# Side-chain swaps in an antibody against a DUF1491 protein

The antibody Fv studied here covers two neighbouring patches of a bacterial DUF1491 domain-containing protein. One is a turn between two strands that displays a leucine and an aspartate. The other is the hydrophobic tail of the target chain.

Target sequence: MFMMSEPRLKTDIWIRAQIRLCDINFIPAVVTRRGDSDAGQVLINLNRLNGTFELFARTSTLDGTPAWRSVTGGNPMDEKAALTFIEREANVDPDIWVLEIEDRDRKYQLDGPVIV

Starting antibody: VH: EVQLLESGGGLVQPGGSLRLSCAASGFTFSSYTMSWVRQAPGKGLEWVSSIDKDRGRTYYADSVKGRFTISRDNSKNTLYLQMNSLRAEDTAVYYCARLGPYPSPGPPGLNVWGQGTTVTVSS VL: QAVLTQPASLSASPGASASLTCTLRSGYNVGNYNIYWYQQKPGSPPQYLLRYSIDGDKQQGSGVPSRFSGSKDASANAGILLISGLQSEDEADYYCMIVGIDFIVFGGGTKLTVL

A model of the two together, with the target as the first chain:
Amino acid sequence: MFMMSEPRLKTDIWIRAQIRLCDINFIPAVVTRRGDSDAGQVLINLNRLNGTFELFARTSTLDGTPAWRSVTGGNPMDEKAALTFIEREANVDPDIWVLEIEDRDRKYQLDGPVIV
Amino acid sequence: EVQLLESGGGLVQPGGSLRLSCAASGFTFSSYTMSWVRQAPGKGLEWVSSIDKDRGRTYYADSVKGRFTISRDNSKNTLYLQMNSLRAEDTAVYYCARLGPYPSPGPPGLNVWGQGTTVTVSS
Amino acid sequence: QAVLTQPASLSASPGASASLTCTLRSGYNVGNYNIYWYQQKPGSPPQYLLRYSIDGDKQQGSGVPSRFSGSKDASANAGILLISGLQSEDEADYYCMIVGIDFIVFGGGTKLTVL
């Protein structure tokens, strides 16, 4: 069956799918903040299990290409910086989701390109 | 036939202003992101600015931010570039270009270009 | 430093192949960007040639001969425009382009001479 336009998944369904993919691959994943189930924005918080974190925000390019923005441009954050950023974003947009993924071995792949 | 036609170029002194226009025809103008791209004499292409469809978000190269304003009038199928505080390095041919979305079955990228209008900034 | 780097010039014989590179600066990963290619002949506006997508999908511009093709070299962090069976009309400037979240950027261009 063919979709003429690509309908977006509801955010809660997309999140559950990511958790399932992580589970199948033995990657612990947990929702640390629940947002709007239909259209909430998504932050992925990659916990490298060495005291550093990388945050990614779901977005798109000027031409509409789905993308993930590295919040720090590829520079890792410590836990305090990551939590401070998340709290700041949640104050601006209370509908955001945060999914924390414990990915020491860098096995988790975002479902689109990561750009800075 | 799809066409873009720029106008409004000319000779202007440093610190001066010009307004460029781009008349679009042959396509649904309001459905496309539109861009300005310039080319200084003997030099390469430089993106200047883009504006989303339906007078959405605007985007600017750092070299023009704060001095140039992109706008559009969808009822007139016209794209504009207001250029203020002009400098010698703004001397270029200015092209209007249509940006195709991704993913799309239609043409992607800057897939239609005008012939350009020349801006010369000189004492 | 430039986001996209292209060699300033390249020469090749008629009938041969030319491989034009577009190298992304450190911090940009070629696998994460659609690579767009443009041809410009003297006195004319640029023309869209082709795109090589993040999914490896190839799209050819209208009227662009099949001897033009795109690819990526991940180890070199580069997009590649291959022109096979070079003809005299292929002599032109060639630009690569990527699209980011809030920017568009071109490479500096390569002048291709067909000798």

All structures and outcomes are computed, not measured. Numbering runs sequentially along each chain.

Both antibody chains meet the target's turn at L62 and D63, while the light chain covers its tail, P113 to V116. Each mutant is built on and compared with the template, the best design so far.

1. The light-chain G27I/G100Y mutant is predicted to bind on par with the template, which stays. Both new side chains rest against target V116. Light-chain Y100 also reaches target I115 and hydrogen-bonds to the target V116 backbone, while keeping its backbone bond to target L62. Extra contact need not bring a predicted gain.

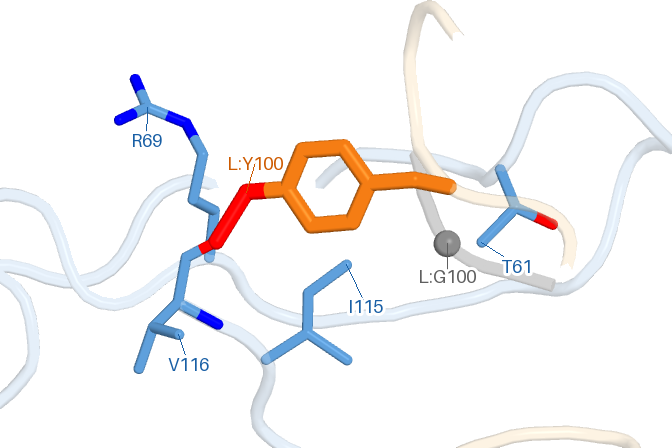
Light-chain G100Y, with the old residue gray, the new one orange and target T61, R69, I115 and V116 blue. Only one of the repeated predictions is pictured each time, with dashes for its possible hydrogen bonds; the text goes by what most predictions agree on, which may be fewer bonds.

2. Light-chain N32L/I101L is expected to bind less tightly than the template. Leucine cannot make the hydrogen bond from light-chain N32 to the target V114 backbone, and the differently branched light-chain L101 loses target R69. Either loss could matter, as could the rearranged packing along the tail.

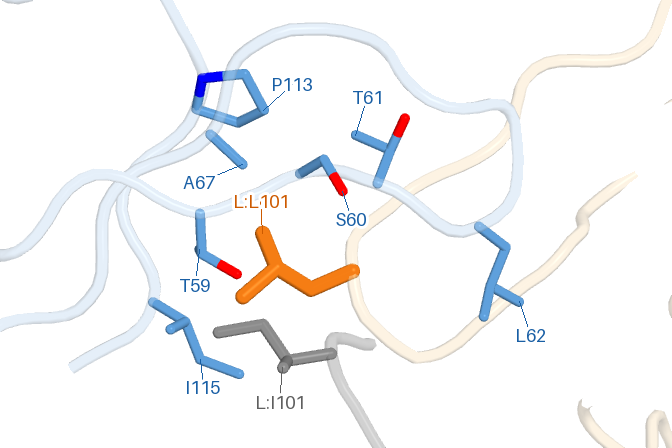
Light-chain I101L beside target T59, T61, L62 and I115.

3. The thing to know about heavy-chain P103R with light-chain V99R is that the pair is predicted to weaken the interaction greatly. No reliable pose emerges. Light-chain V99 normally sits against target L62 and D63, where a long, charged arginine may not fit, though the heavy-chain swap could also contribute.

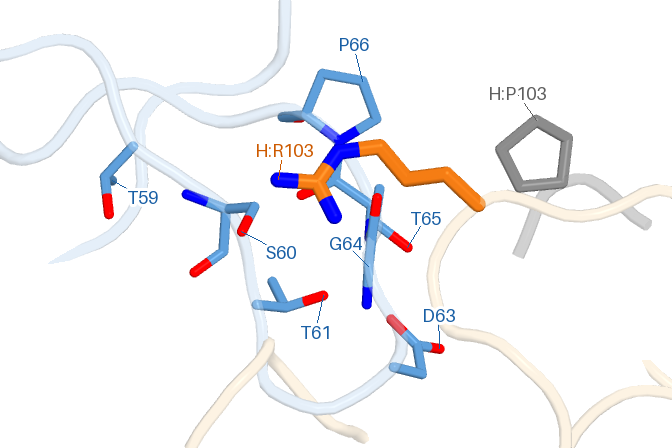
Heavy-chain P103R laid onto the earlier design's pose, near target T61, D63, G64 and T65.

4. In this binder, heavy-chain L99H with light-chain Y33F reduces predicted binding. The phenylalanine keeps the tyrosine's contact with target I115. The histidine only grazes target D63, where leucine packed, and heavy-chain Y102 loses its backbone hydrogen bond to that residue. A looser hold on the turn is a plausible cause.

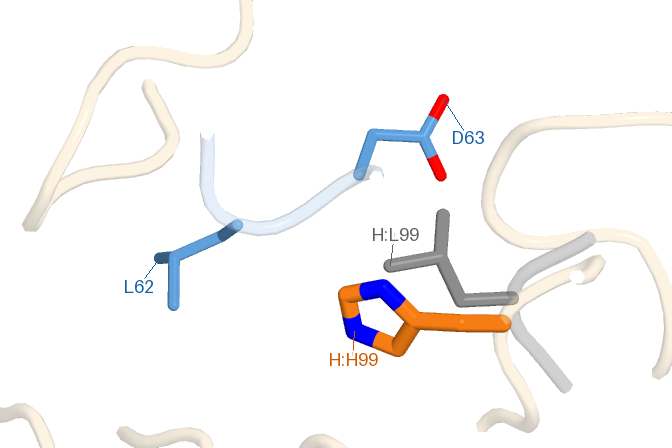
Heavy-chain L99H beside target L62 and D63.

5. Heavy-chain P103N with light-chain D55N is predicted to bind more strongly, and this mutant becomes the template. The heavy-chain asparagine merely brushes target F2 and S5, and light-chain position 55 has no stable contact before or after. The benefit may be indirect: light-chain N34 and Y36 add contacts with target D63, and heavy-chain Y102 reaches target G64.

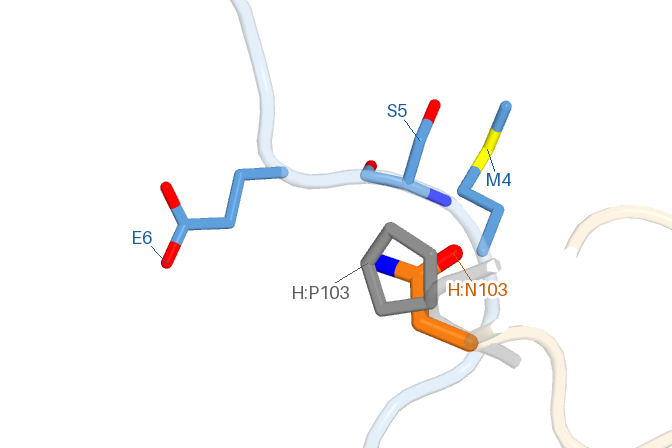
Heavy-chain P103N near target M4, S5 and E6.

6. Heavy-chain N103G with light-chain N32D is expected to bind about as tightly as the template, which is kept. Heavy-chain N103 has little contact to lose. The aspartate, similar in shape to asparagine, still lies against target P113 and I115 but lacks the bond to the target V114 backbone, suggesting that this bond is dispensable.

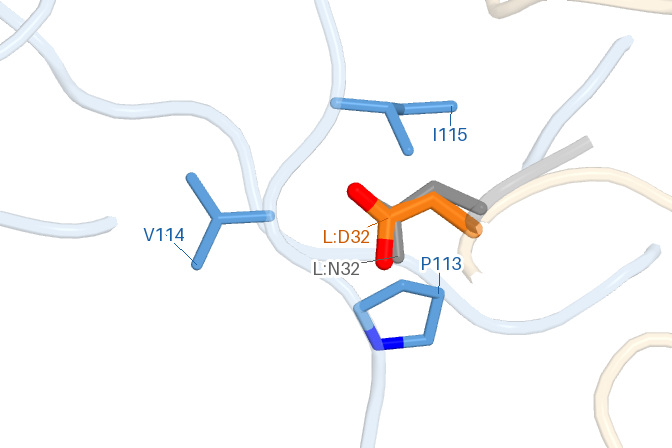
Light-chain N32D beside target P113, V114 and I115.

7. Light-chain I101T/D102T is expected to weaken the interaction. Light-chain I101 spans target T59, R69 and I115. The smaller threonine gives up the first two, and gaining target T61 and a bond to the target V116 backbone apparently does not compensate. Light-chain position 102 only skims target L62 either way.

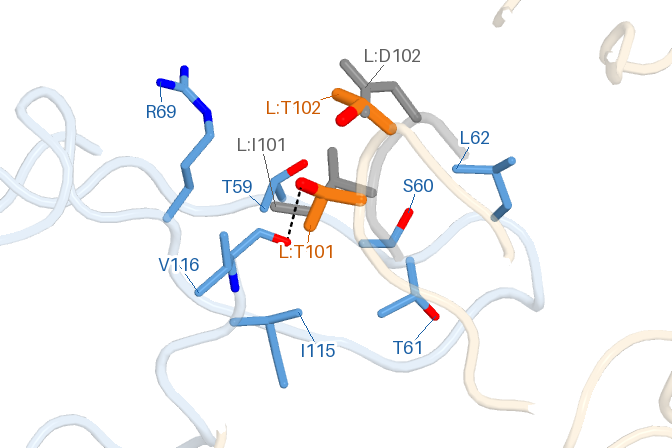
Light-chain I101T/D102T with target T59, T61, R69, I115 and V116.

8. Light-chain V99W/I101L sharply reduces predicted binding. The complex cannot be modelled confidently, so the new contacts are unknown. Tryptophan may crowd target L62 and D63 where valine fits. The leucine swap also appears in mutant 2 and may share the blame.

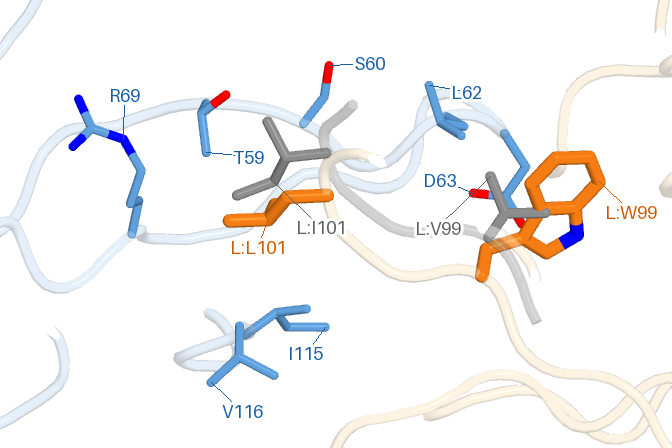
Light-chain V99W/I101L with target T59, L62, D63, R69 and I115.

9. Heavy-chain N103S with light-chain F103E is predicted to roughly match the template in binding, and neither swap is kept. Serine drops the faint contacts with target F2 and S5, while glutamate still grazes target L62 but leaves target V116. Both original side chains are marginal to the interface, which may explain the tolerance.

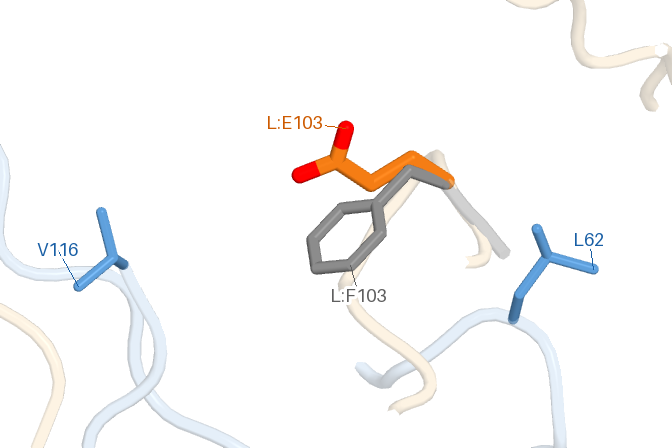
Light-chain F103E near target L62 and V116.

10. Light-chain N32T/Y33D is expected to bind far less tightly. Threonine only brushes the tail that asparagine held, and aspartate removes the ring that covered target I115. Light-chain Y28 also loses target V116. Trading an aromatic ring for a charge probably suits this hydrophobic stretch poorly, though the two swaps are not separated.

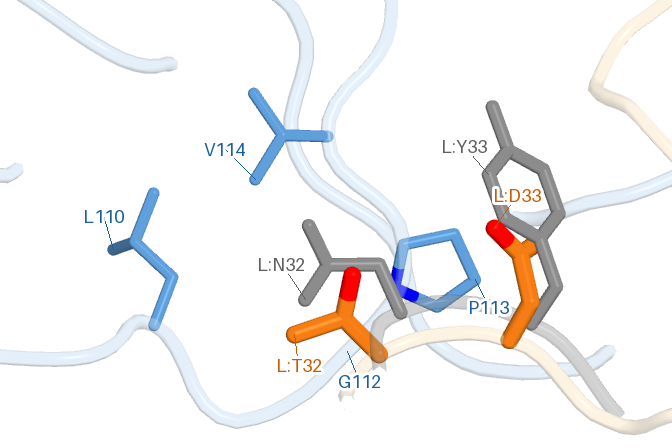
Light-chain N32T/Y33D, with the old binder laid onto the new pose, near target L110, G112, P113 and V114.

11. The thing to know about heavy-chain P105K with light-chain F103Y is that the pair is predicted to strengthen the interaction. Both swaps enter the template. Tyrosine adds a hydroxyl to a ring that hardly met the target, and now hydrogen-bonds to the target V116 backbone. Lysine loses the proline's contact with target F2 and finds no lasting partner, so the tyrosine offers the more visible explanation.

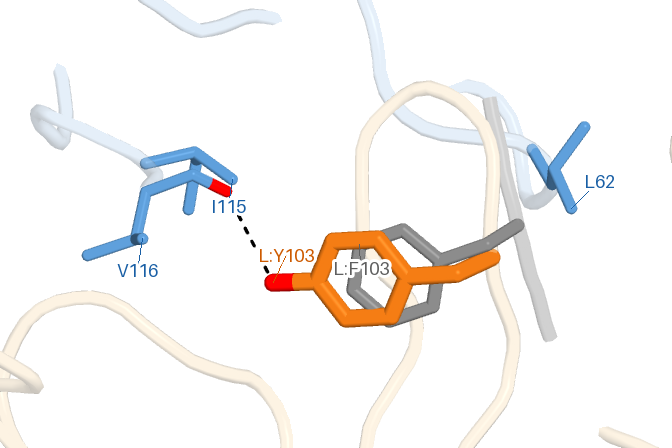
Light-chain F103Y beside target L62, I115 and V116.

12. In this binder, heavy-chain K105P with light-chain N32D leaves predicted binding about the same, and the template stands. Aspartate again loses the backbone bond while staying against the tail, here at target P113 and V114. Neither lysine nor the restored proline holds the target, hinting that the lysine matters little.

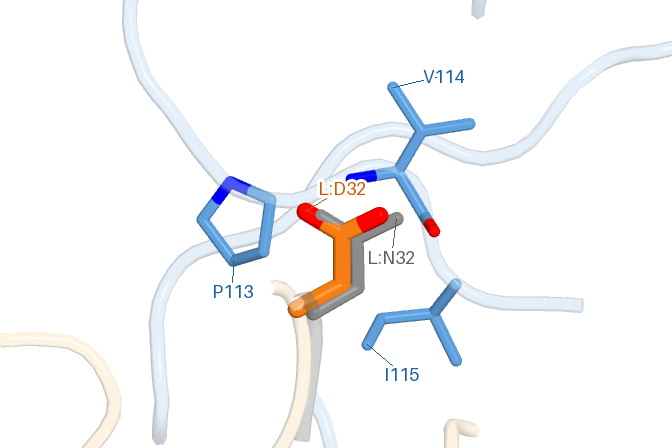
Light-chain N32D with target P113, V114 and I115.

13. The light-chain N32I/N34K mutant is predicted to show weaker binding. Isoleucine keeps target P113 but loses both packing and hydrogen bonding at target V114. Lysine leans on target T65 without the hydrogen bond that asparagine made. The mutant thus seems to loosen both patches at once.

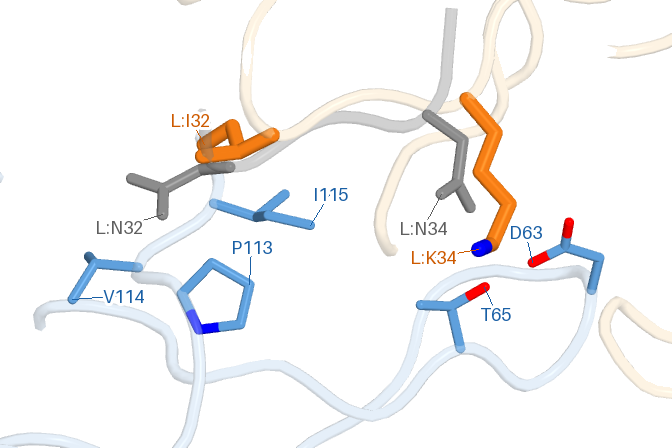
Light-chain N32I/N34K near target D63, T65, P113 and V114.

14. Light-chain Y33V/I101H is expected to bind less tightly than the template. Valine appears too short to replace the tyrosine, which covers target I115 and bonds to the target V116 backbone. Histidine retains target R69 but loses target T59 and I115. Both swaps therefore take hydrophobic cover from the same tail residue.

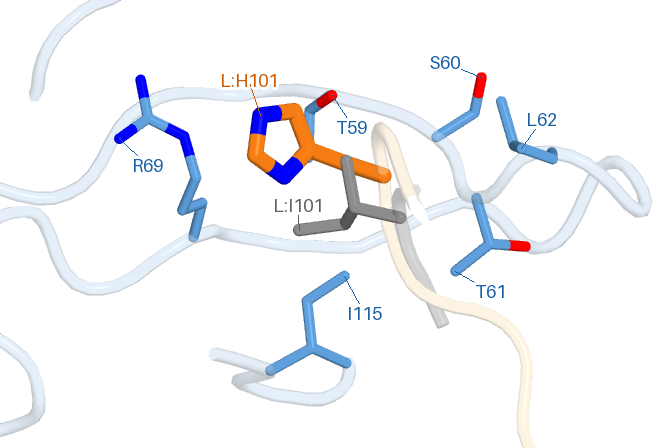
Light-chain I101H beside target T59, R69 and I115.

15. Heavy-chain L99D with light-chain G100R is expected to weaken the interaction severely. With no trustworthy pose, only the old contacts offer clues. The aspartate replaces a leucine lying against target L62 and D63, so like charges may repel. Arginine might disturb the glycine's backbone bond to target L62, but size alone is a doubtful cause, since tyrosine fits there in mutant 1.

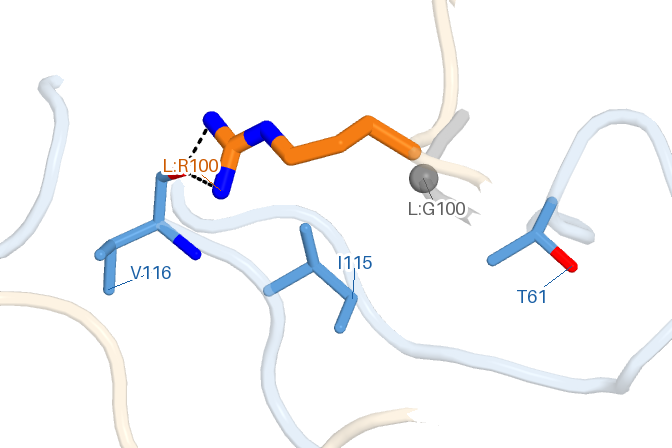
Light-chain G100R with target T61, I115 and V116.

16. Heavy-chain Y59W with light-chain N32V reduces predicted binding. Tryptophan meets target L62 as tyrosine did. Valine shifts from target V114 to I115 and loses the backbone bond, while light-chain I54 leaves target P113. Aspartate is tolerated without that bond, so valine's branched, nonpolar shape may be the problem, although a cost from tryptophan cannot be excluded.

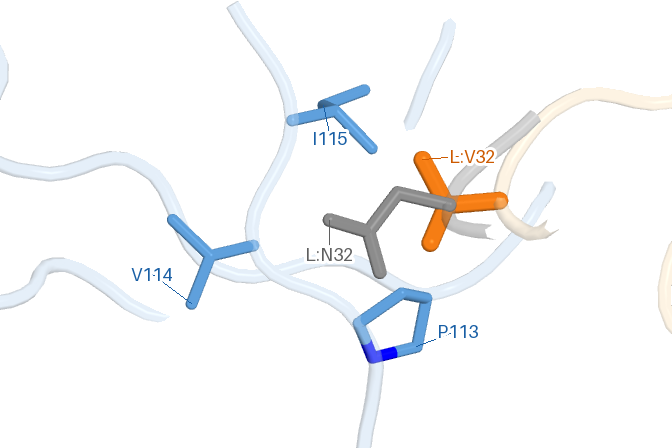
Light-chain N32V beside target P113, V114 and I115.

17. Heavy-chain P101R with light-chain N34H is predicted to bind more strongly, and both swaps are carried forward. Proline only grazed target D63, whereas the long arginine reaches target M4. Histidine preserves the asparagine's hydrogen bond to target T65 and also packs against that residue. Either addition, or both, could account for the gain.

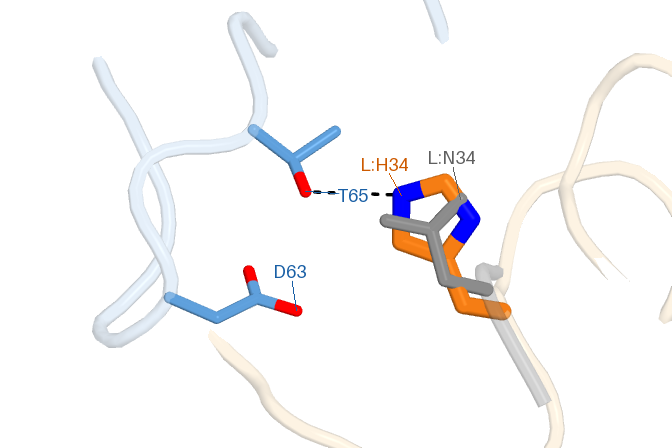
Light-chain N34H beside target D63 and T65.

Mutant 17 is the best design overall, with a confidently modelled interface and far better predicted binding than the start. It carries heavy-chain P101R/P103N/P105K and light-chain N34H/D55N/F103Y.

Final antibody: VH: EVQLLESGGGLVQPGGSLRLSCAASGFTFSSYTMSWVRQAPGKGLEWVSSIDKDRGRTYYADSVKGRFTISRDNSKNTLYLQMNSLRAEDTAVYYCARLGRYNSKGPPGLNVWGQGTTVTVSS VL: QAVLTQPASLSASPGASASLTCTLRSGYNVGNYHIYWYQQKPGSPPQYLLRYSINGDKQQGSGVPSRFSGSKDASANAGILLISGLQSEDEADYYCMIVGIDYIVFGGGTKLTVL

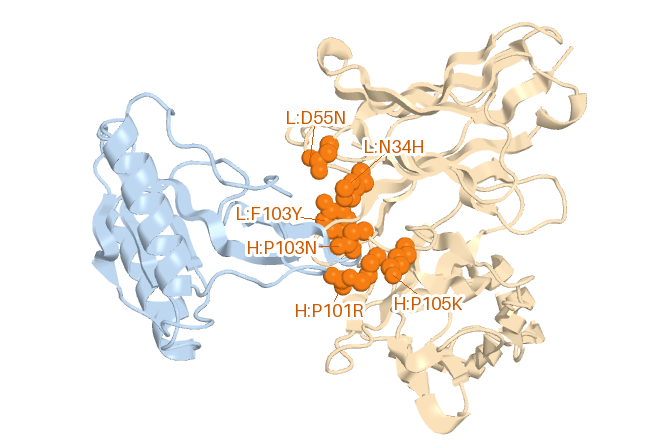
The final complex, with the target pale blue, the antibody pale orange and side chains that differ from the start as orange spheres.

At the target's turn, the predictions favor compact hydrophobic side chains around L62 and D63: heavy-chain L99 and light-chain V99, joined at target L62 by light-chain I104 and the ring of heavy-chain Y59. Hydrogen bonds come from light-chain Y36 and the backbones of light-chain G100 and heavy-chain Y102. Target T65 appears to prefer a partner that can both bond and pack, such as light-chain H34.

Along the tail, they favor an aromatic ring at light-chain 33, isoleucine at light-chain 101, tyrosine at light-chain 103, and asparagine or aspartate at light-chain 32. They argue against bulk at light-chain 99, polar or acidic residues at heavy-chain 99, aliphatic residues at light-chain 32, and swaps that uncover target I115. Because every mutant carries two swaps, each single-position preference remains an inference.